# Nanobody mutations against a Coriobacteriia nucleotidyltransferase domain protein

A phenylalanine on one of the target's helices lies under the starting nanobody's CDR3 loop, with a strand and a cluster of aspartates nearby. The target is a nucleotidyltransferase domain protein from Coriobacteriia. All structures and binding changes here are computed, with none measured in the lab.

Target sequence: MGDTVVSLAQLEDELKRLVGKYHAQAAYLFGSYARSEAHPDSDLDVLIVGGPDFHAPNVFAIAEELHLRFQKPVDVYEIREIERESLFYGSVMRDRLRVAWSKTTPTASPPSGAWDLSSSLMCENTG

Starting nanobody: QVQLQESGGGLVQAGGSLRLSCAAAGRTSSIRNMGWFRQAPGKEREFVGTMRLRRGITYYADSVKGRFIISRDNAKNTVYLQMNSLKPEDTAVYYCAAHESFRSPYSPPDYWGQGTQVTVSS

Structure prediction before any mutation:
């Protein structure tokens, strides 16, 4: 557990790397980091828009890498895993701050995974 | 230093229901996920489902989706597995499992319970 707040620049750099590594389309912050209200004990709350090439269990891999890098509690969600009619979905959509996206990765071969979730929704970041 | 204790296993006829409980003791505030694995005779231990405790979001293996429901009682540090529409292939030892770090549901848990037997007769 770190005793500082992670800067937006550090988060942008790492999330750009992870979006590329795991073949996601975009990453957003939400919660206290997105509102500029984070404390050293605050969770890093991250929303991933995965797209068709994203292997859904990789939200857990992203969370682990963020935790290892920044020593913070981390919650990572892929947008299709959140019930669209829930209060949580509404809260996330109101607070979200886009910090990374893929400009040039239309498709990639995902590794095989235990979940076999299909991500057929495209560009779920606000519309 | 977390201890997990399962209860609620037993013998049930196909189509029936059982509810398993997993009580956590010790430094339970460090636990981020609690869930369930099972191991049938002669087979490898397999993932059943997990709950991400902060927001209560659940994930299930395809073989149990729609039939099994994970819930919790935060006041008692207890997670439940409600098993409905049970089939003979659900016969297994069911293990409660917990993680302190956020990882894939198939990754090794940080803590295991001792297991409770569920037997579904046809």

Numbering is sequential along each chain and follows no antibody scheme. Mutations are always in the binder, and each mutant is built on the best design so far, called the working design.

## M34I

Met34 in CDR1 has no steady contact with the target. If M34I is tested, it should come out level with the working design. Isoleucine makes no steady contact either, and the mutation is not kept.

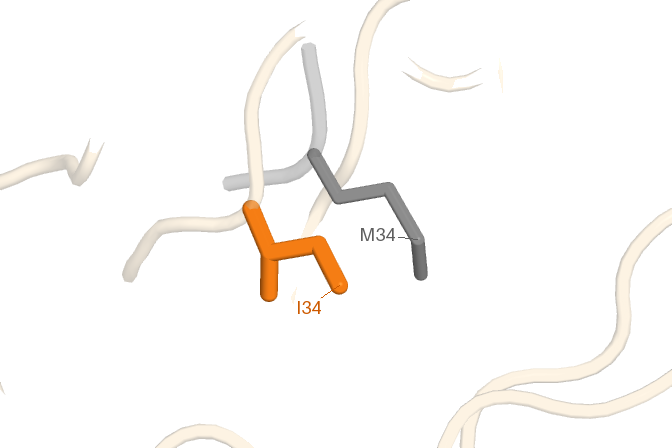
M34I, with no target residue near enough to draw; close-ups show old side chains in gray, new ones in orange and target residues in blue. Dashes in these pictures mark polar contacts in a single prediction; a bond that most other predictions lack is treated as absent in the text.

## R32K and S101T

Arg32 in CDR1 forms salt bridges with the target's Asp43 and Asp75, while Ser101 in CDR3 has no lasting partner. The mutant is predicted to lose affinity and is dropped. Its pose is uncertain. Lysine may span two carboxylates less well than arginine here, but neither mutation is isolated.

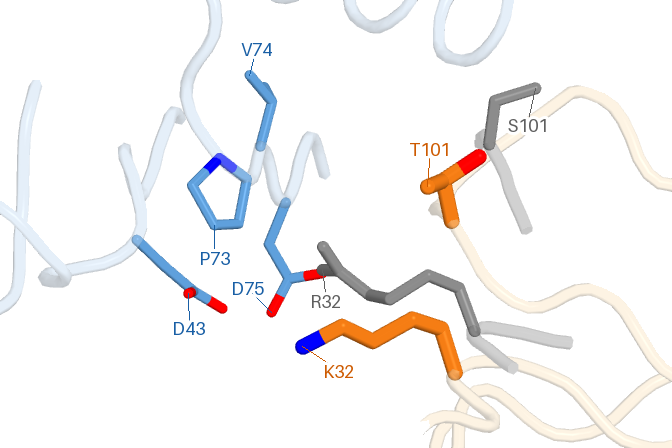
R32K and S101T beside target Asp43, Pro73, Val74 and Asp75.

## R54S and R103T

Arg54 in CDR2 pairs with the target's Asp43, Asp45 and Asp75, and Arg103 in CDR3 with its Glu64. Of the two designs, the better predicted binder is the working design, by far. No reliable pose emerges. Removing two positive charges that face acidic residues is a plausible cause.

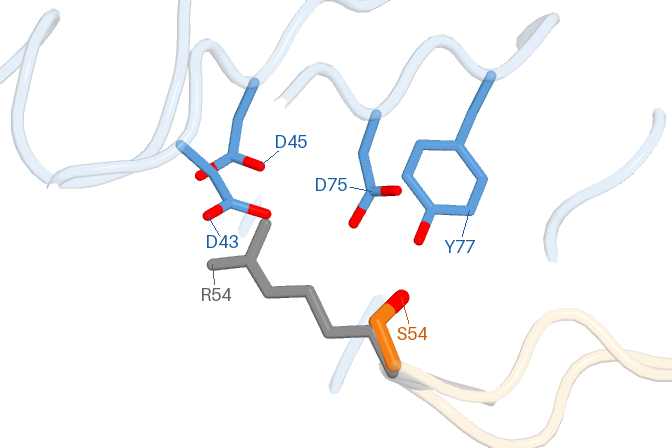
R54S, laid onto the earlier pose, near target Asp43, Asp45 and Asp75.

## R54S, R55Y, S104Y and P105L

Arg54 faces the target's aspartates, Arg55 rests on its Tyr77 and Phe88, and Ser104 and Pro105 lie against its Phe60. Modelled binding is greatly diminished, and the mutant is discarded. It cannot be placed with confidence. R54S is common to both large losses, which makes it a suspect without proving it responsible.

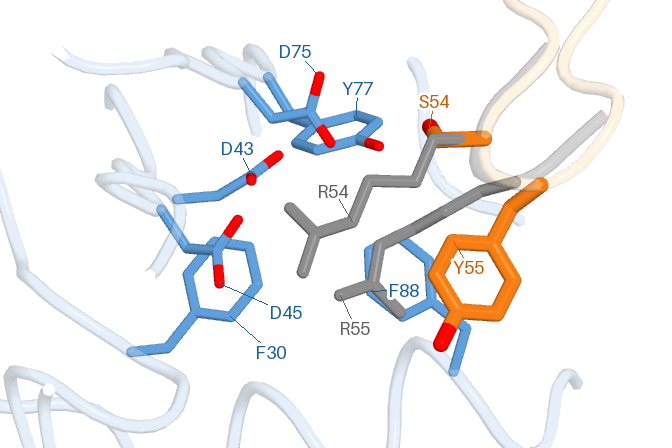
R55Y and R54S, laid onto the earlier pose, near the target's aspartates, Tyr77 and Phe88.

## S30R, R32K and S101T

Ser30 in CDR1 and Ser101 have no steady partners, while Arg32 bridges the target's Asp43 and Asp75. Adding these mutations should make binding weaker, so they are not kept. The pose is again unresolved, and the extra arginine does not rescue the R32K and S101T pair in this background.

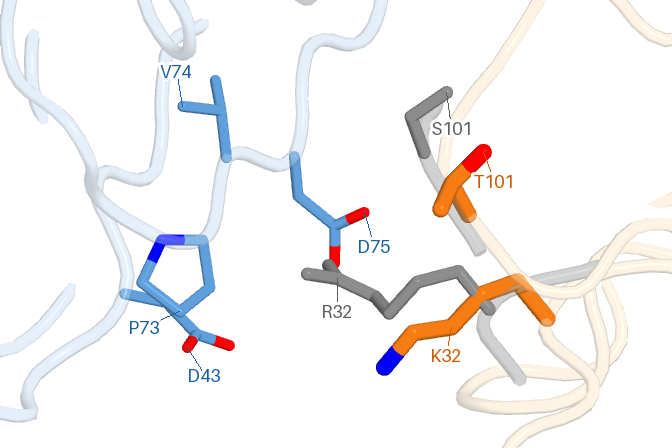
R32K and S101T from the triple mutant, near target Asp43 and Asp75.

## Y106F

Tyr106 in CDR3 makes no consistent target contact. Swap in Y106F and the nanobody is expected to bind much like the working design, which stays. The pose shifts and Phe106 meets the target's Phe60, but this new aromatic contact brings no evident benefit.

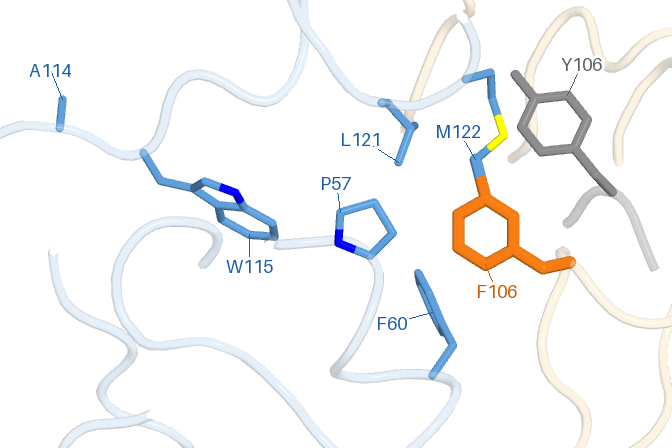
Y106F near target Pro57, Phe60, Trp115 and Met122.

## R32K, L53W, S101T and Y106N

Of the four original residues, only Arg32 holds the target steadily, through Asp43 and Asp75. If tested, this mutant should fall far behind the working design, and it is set aside. The drop exceeds that of R32K and S101T together, so L53W or Y106N probably adds a cost, though no dependable pose shows how.

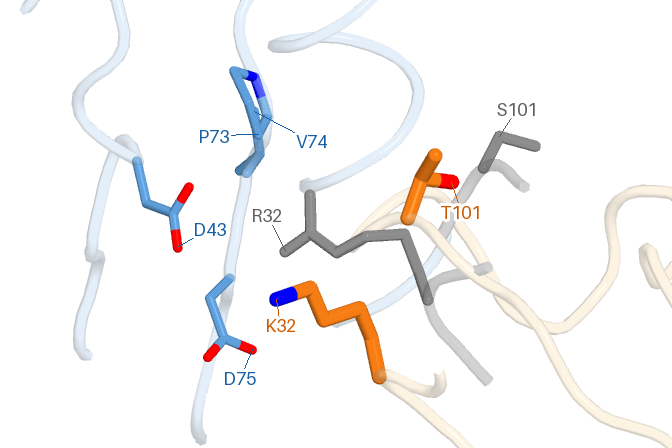
R32K and S101T from the quadruple mutant, near target Asp43, Pro73 and Asp75.

## R55I, S101T and S104Y

Arg55 lies on the target's Tyr77 and Phe88, Ser104 touches its Phe60, and Ser101 has no steady partner. The mutant gains predicted affinity and becomes the working design.

In a shifted pose, Ile55 packs against the target's Tyr77, Glu81 and Phe88, and Tyr104 covers its Phe60 and Ala61. The binder's Arg54 leaves Asp43 for Tyr77 and Phe88, while Thr101 still lacks a partner. Better nonpolar packing on the aromatic residues is a likely reason, but no single mutation can take the credit.

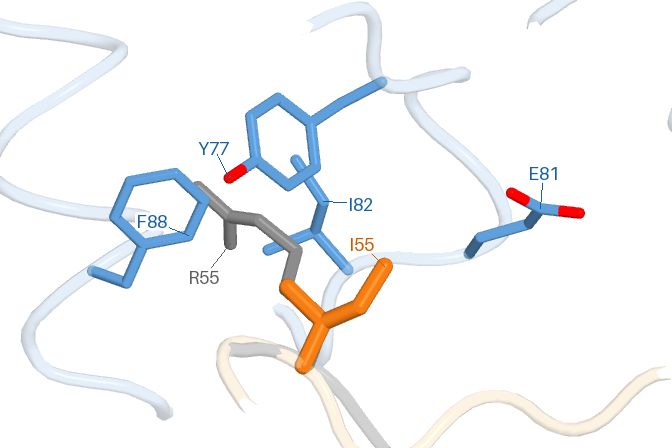
R55I, with the old binder laid onto the new pose, among target Tyr77, Glu81, Ile82 and Phe88.

## S30R and R32K

Ser30 still has no partner, and Arg32 pairs with the target's Asp43 and Asp75. Of the two designs, the better predicted binder is the mutant, and both mutations are carried forward.

Arg30 and Lys32 each form a salt bridge with Asp43, and Lys32 leans on Asp75 without bridging it. A second positive charge plausibly suits this acidic loop. These mutations fared worse earlier alongside S101T, so R55I, S104Y or the accompanying shift in pose appears to change their value.

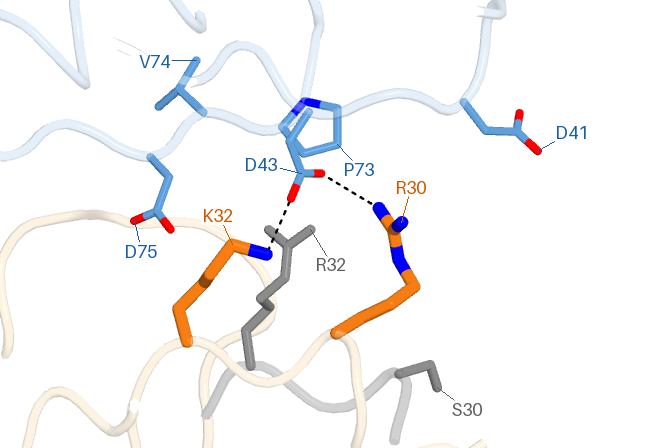
S30R and R32K facing target Asp41, Asp43 and Asp75.

## Y59P

Tyr59 in CDR2 packs against the target's Phe60. Computed binding is essentially unaffected by Y59P, and tyrosine stays. Proline touches the target's Ser118 and Met122 instead, which may offset the lost ring contact.

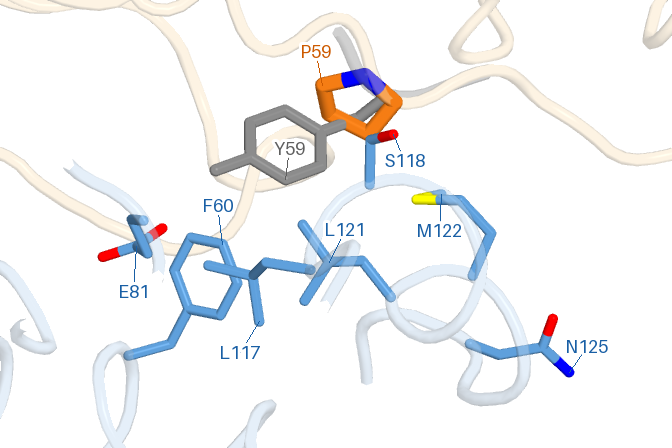
Y59P near target Phe60, Ser118 and Met122.

## I57L and Y104S

Ile57 in CDR2 rests on the target's Glu81, and Tyr104 on its Phe60 and Glu64. Adding these mutations should make binding much weaker, and neither is kept. Leu57 preserves the Glu81 contact, but Ser104 only grazes Phe60, and the binder's Arg30 loses its bridge to Asp43. Losing the tyrosine ring is the likelier cause, though it is not tested alone.

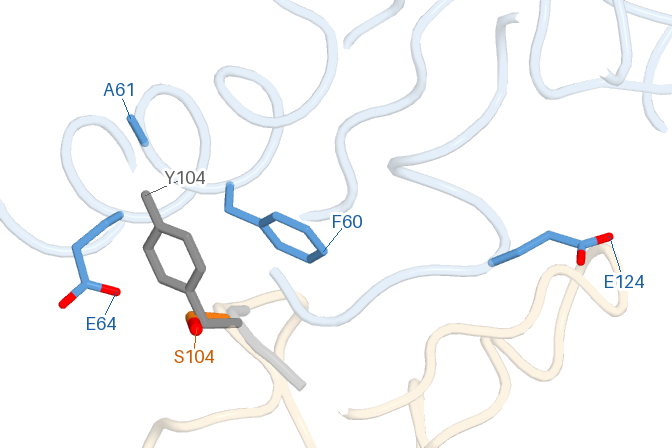
Y104S near target Phe60, Ala61 and Glu64.

## F102L

Phe102 in CDR3 sits against the target's Val59, Phe60, Ala63 and Val76, with a backbone hydrogen bond to Val74. Swap in F102L and the nanobody ends up a stronger predicted binder, making this the working design.

Leucine keeps all these contacts except Val59, and the neighbouring Thr101 now reaches the target's His67. The smaller, branched side chain may fit better between helix and strand, letting the loop settle.

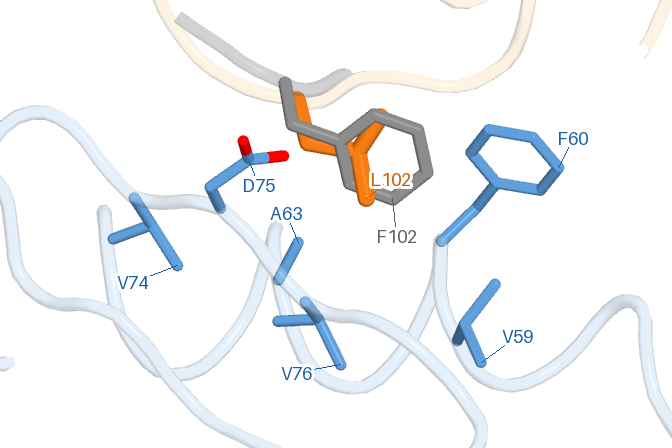
F102L among target Val59, Phe60, Ala63 and Val76.

## I57K

Ile57 lies against the target's Glu81. If I57K is tested, it should finish level with the working design, so it is not adopted. Lysine forms a salt bridge with Glu81, but the cost of shedding water from both charges may cancel the reward.

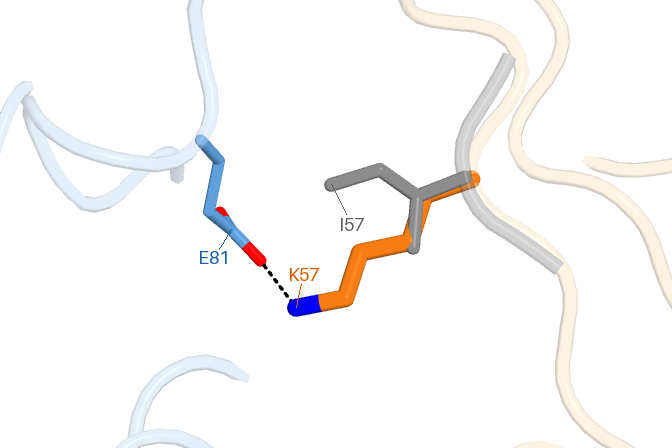
I57K beside target Glu81.

## N33T

Asn33 in CDR1 has no lasting target contact. The N33T mutant is expected to keep its affinity. Threonine finds no partner either, and the working design is unchanged.

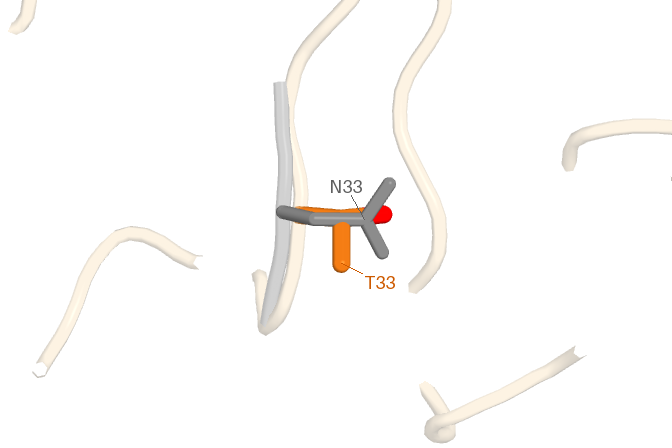
N33T, with no target residue close enough to show.

## E100L

Glu100 in CDR3 just brushes the target's Pro73. Neither the mutant nor the working design is the better predicted binder, and Glu100 stays. Leucine is equally peripheral, and a new salt bridge from the binder's Arg30 to the target's Asp41 brings no clear gain.

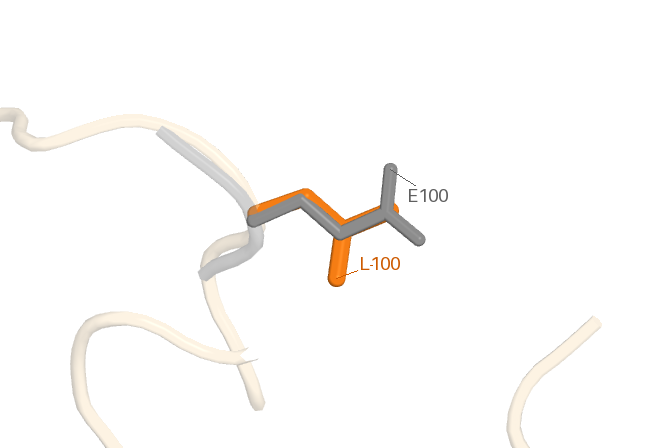
E100L, with no target residue within drawing range.

## N33T, I57K, E100L and Y106G

Asn33 and Tyr106 lack steady partners, Ile57 rests on the target's Glu81, and Glu100 skims its Pro73. Modelled binding is enhanced by the combination, which becomes the working design.

Lys57 pairs with Glu81 and the binder's Arg30 with Asp41, while Thr33 and Gly106 hold nothing steadily. Both bridges appeared in neutral single mutants, so contacts do not explain the gain. Small effects may add up, or glycine may relax CDR3, but Y106G is never isolated.

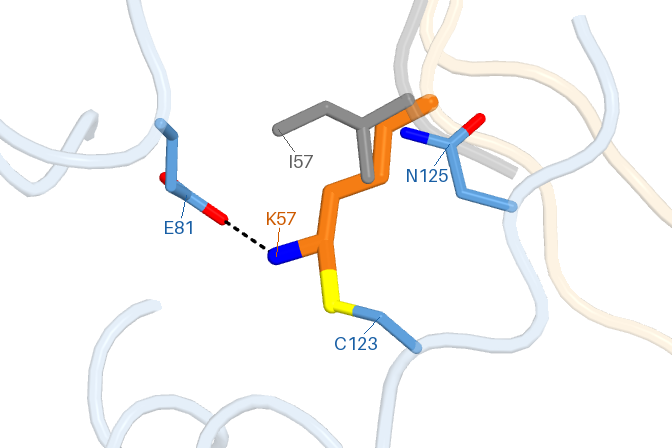
I57K from the combined mutant, near target Glu81, Cys123 and Asn125.

## R30H, Y59L and L102F

Arg30 bridges the target's Asp41 and Asp43, Tyr59 touches its Phe60, and Leu102 packs against its Phe60, Ala63 and Val76. Adding these mutations should weaken binding, and they are dropped.

The pose shifts, His30 offers hydrogen bonds in place of salt bridges, Leu59 loses contact, and Phe102 trades Val76 for Val59. The binder's Lys57 also parts from Glu81. The loss agrees with the earlier preference for Leu102, though any of the three could contribute.

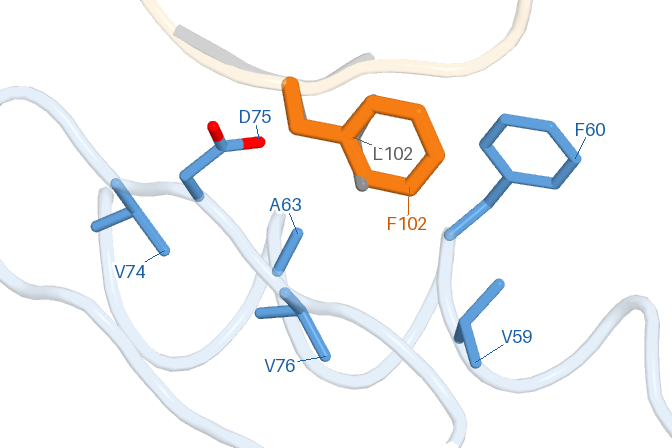
L102F among target Val59, Phe60, Ala63 and Val76.

## The final design

The best design carries S30R, R32K, N33T, R55I, I57K, E100L, S101T, F102L, S104Y and Y106G. It is predicted to bind far better than the start, with a confidently modelled interface.

Final nanobody: QVQLQESGGGLVQAGGSLRLSCAAAGRTSRIKTMGWFRQAPGKEREFVGTMRLRIGKTYYADSVKGRFIISRDNAKNTVYLQMNSLKPEDTAVYYCAAHLTLRYPGSPPDYWGQGTQVTVSS

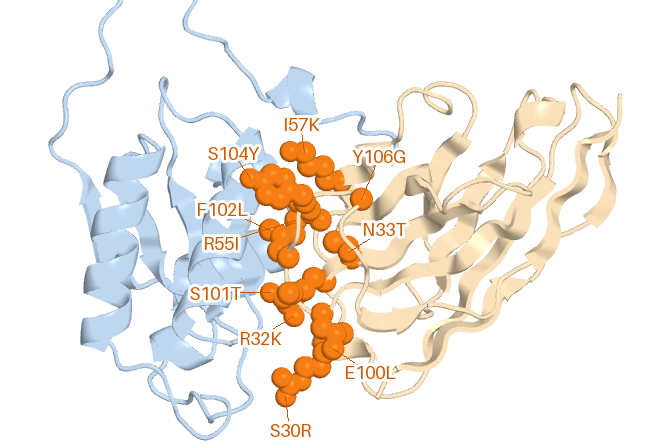
The final complex, with the target pale blue, the binder pale orange and side chains that differ from the start as orange spheres.

## What the target wants

The predictions favor nonpolar cover around the target's Phe60, supplied by the binder's Leu102, Tyr104 and Pro105, with Tyr59 apparently more replaceable. Leucine over phenylalanine at 102 is the only gain traced to one mutation. Binder residues 101 and 102 also hydrogen-bond to the backbone of the target's Val74.

On the acidic side, the predictions favor positive side chains at binder positions 30 and 32, facing Asp41 and Asp43. The binder's Arg52, never varied, bridges Asp75 and Glu81, while its Arg54 and Ile55 cover Tyr77 and Phe88. Position 57 accepts isoleucine or lysine against Glu81.

Changes to avoid, judging from combined mutants, are shrinking Tyr104 to serine and stripping positive charge from position 30 or 54. A new contact alone is no promise of better predicted binding, and mutations that lose in one background can gain in another.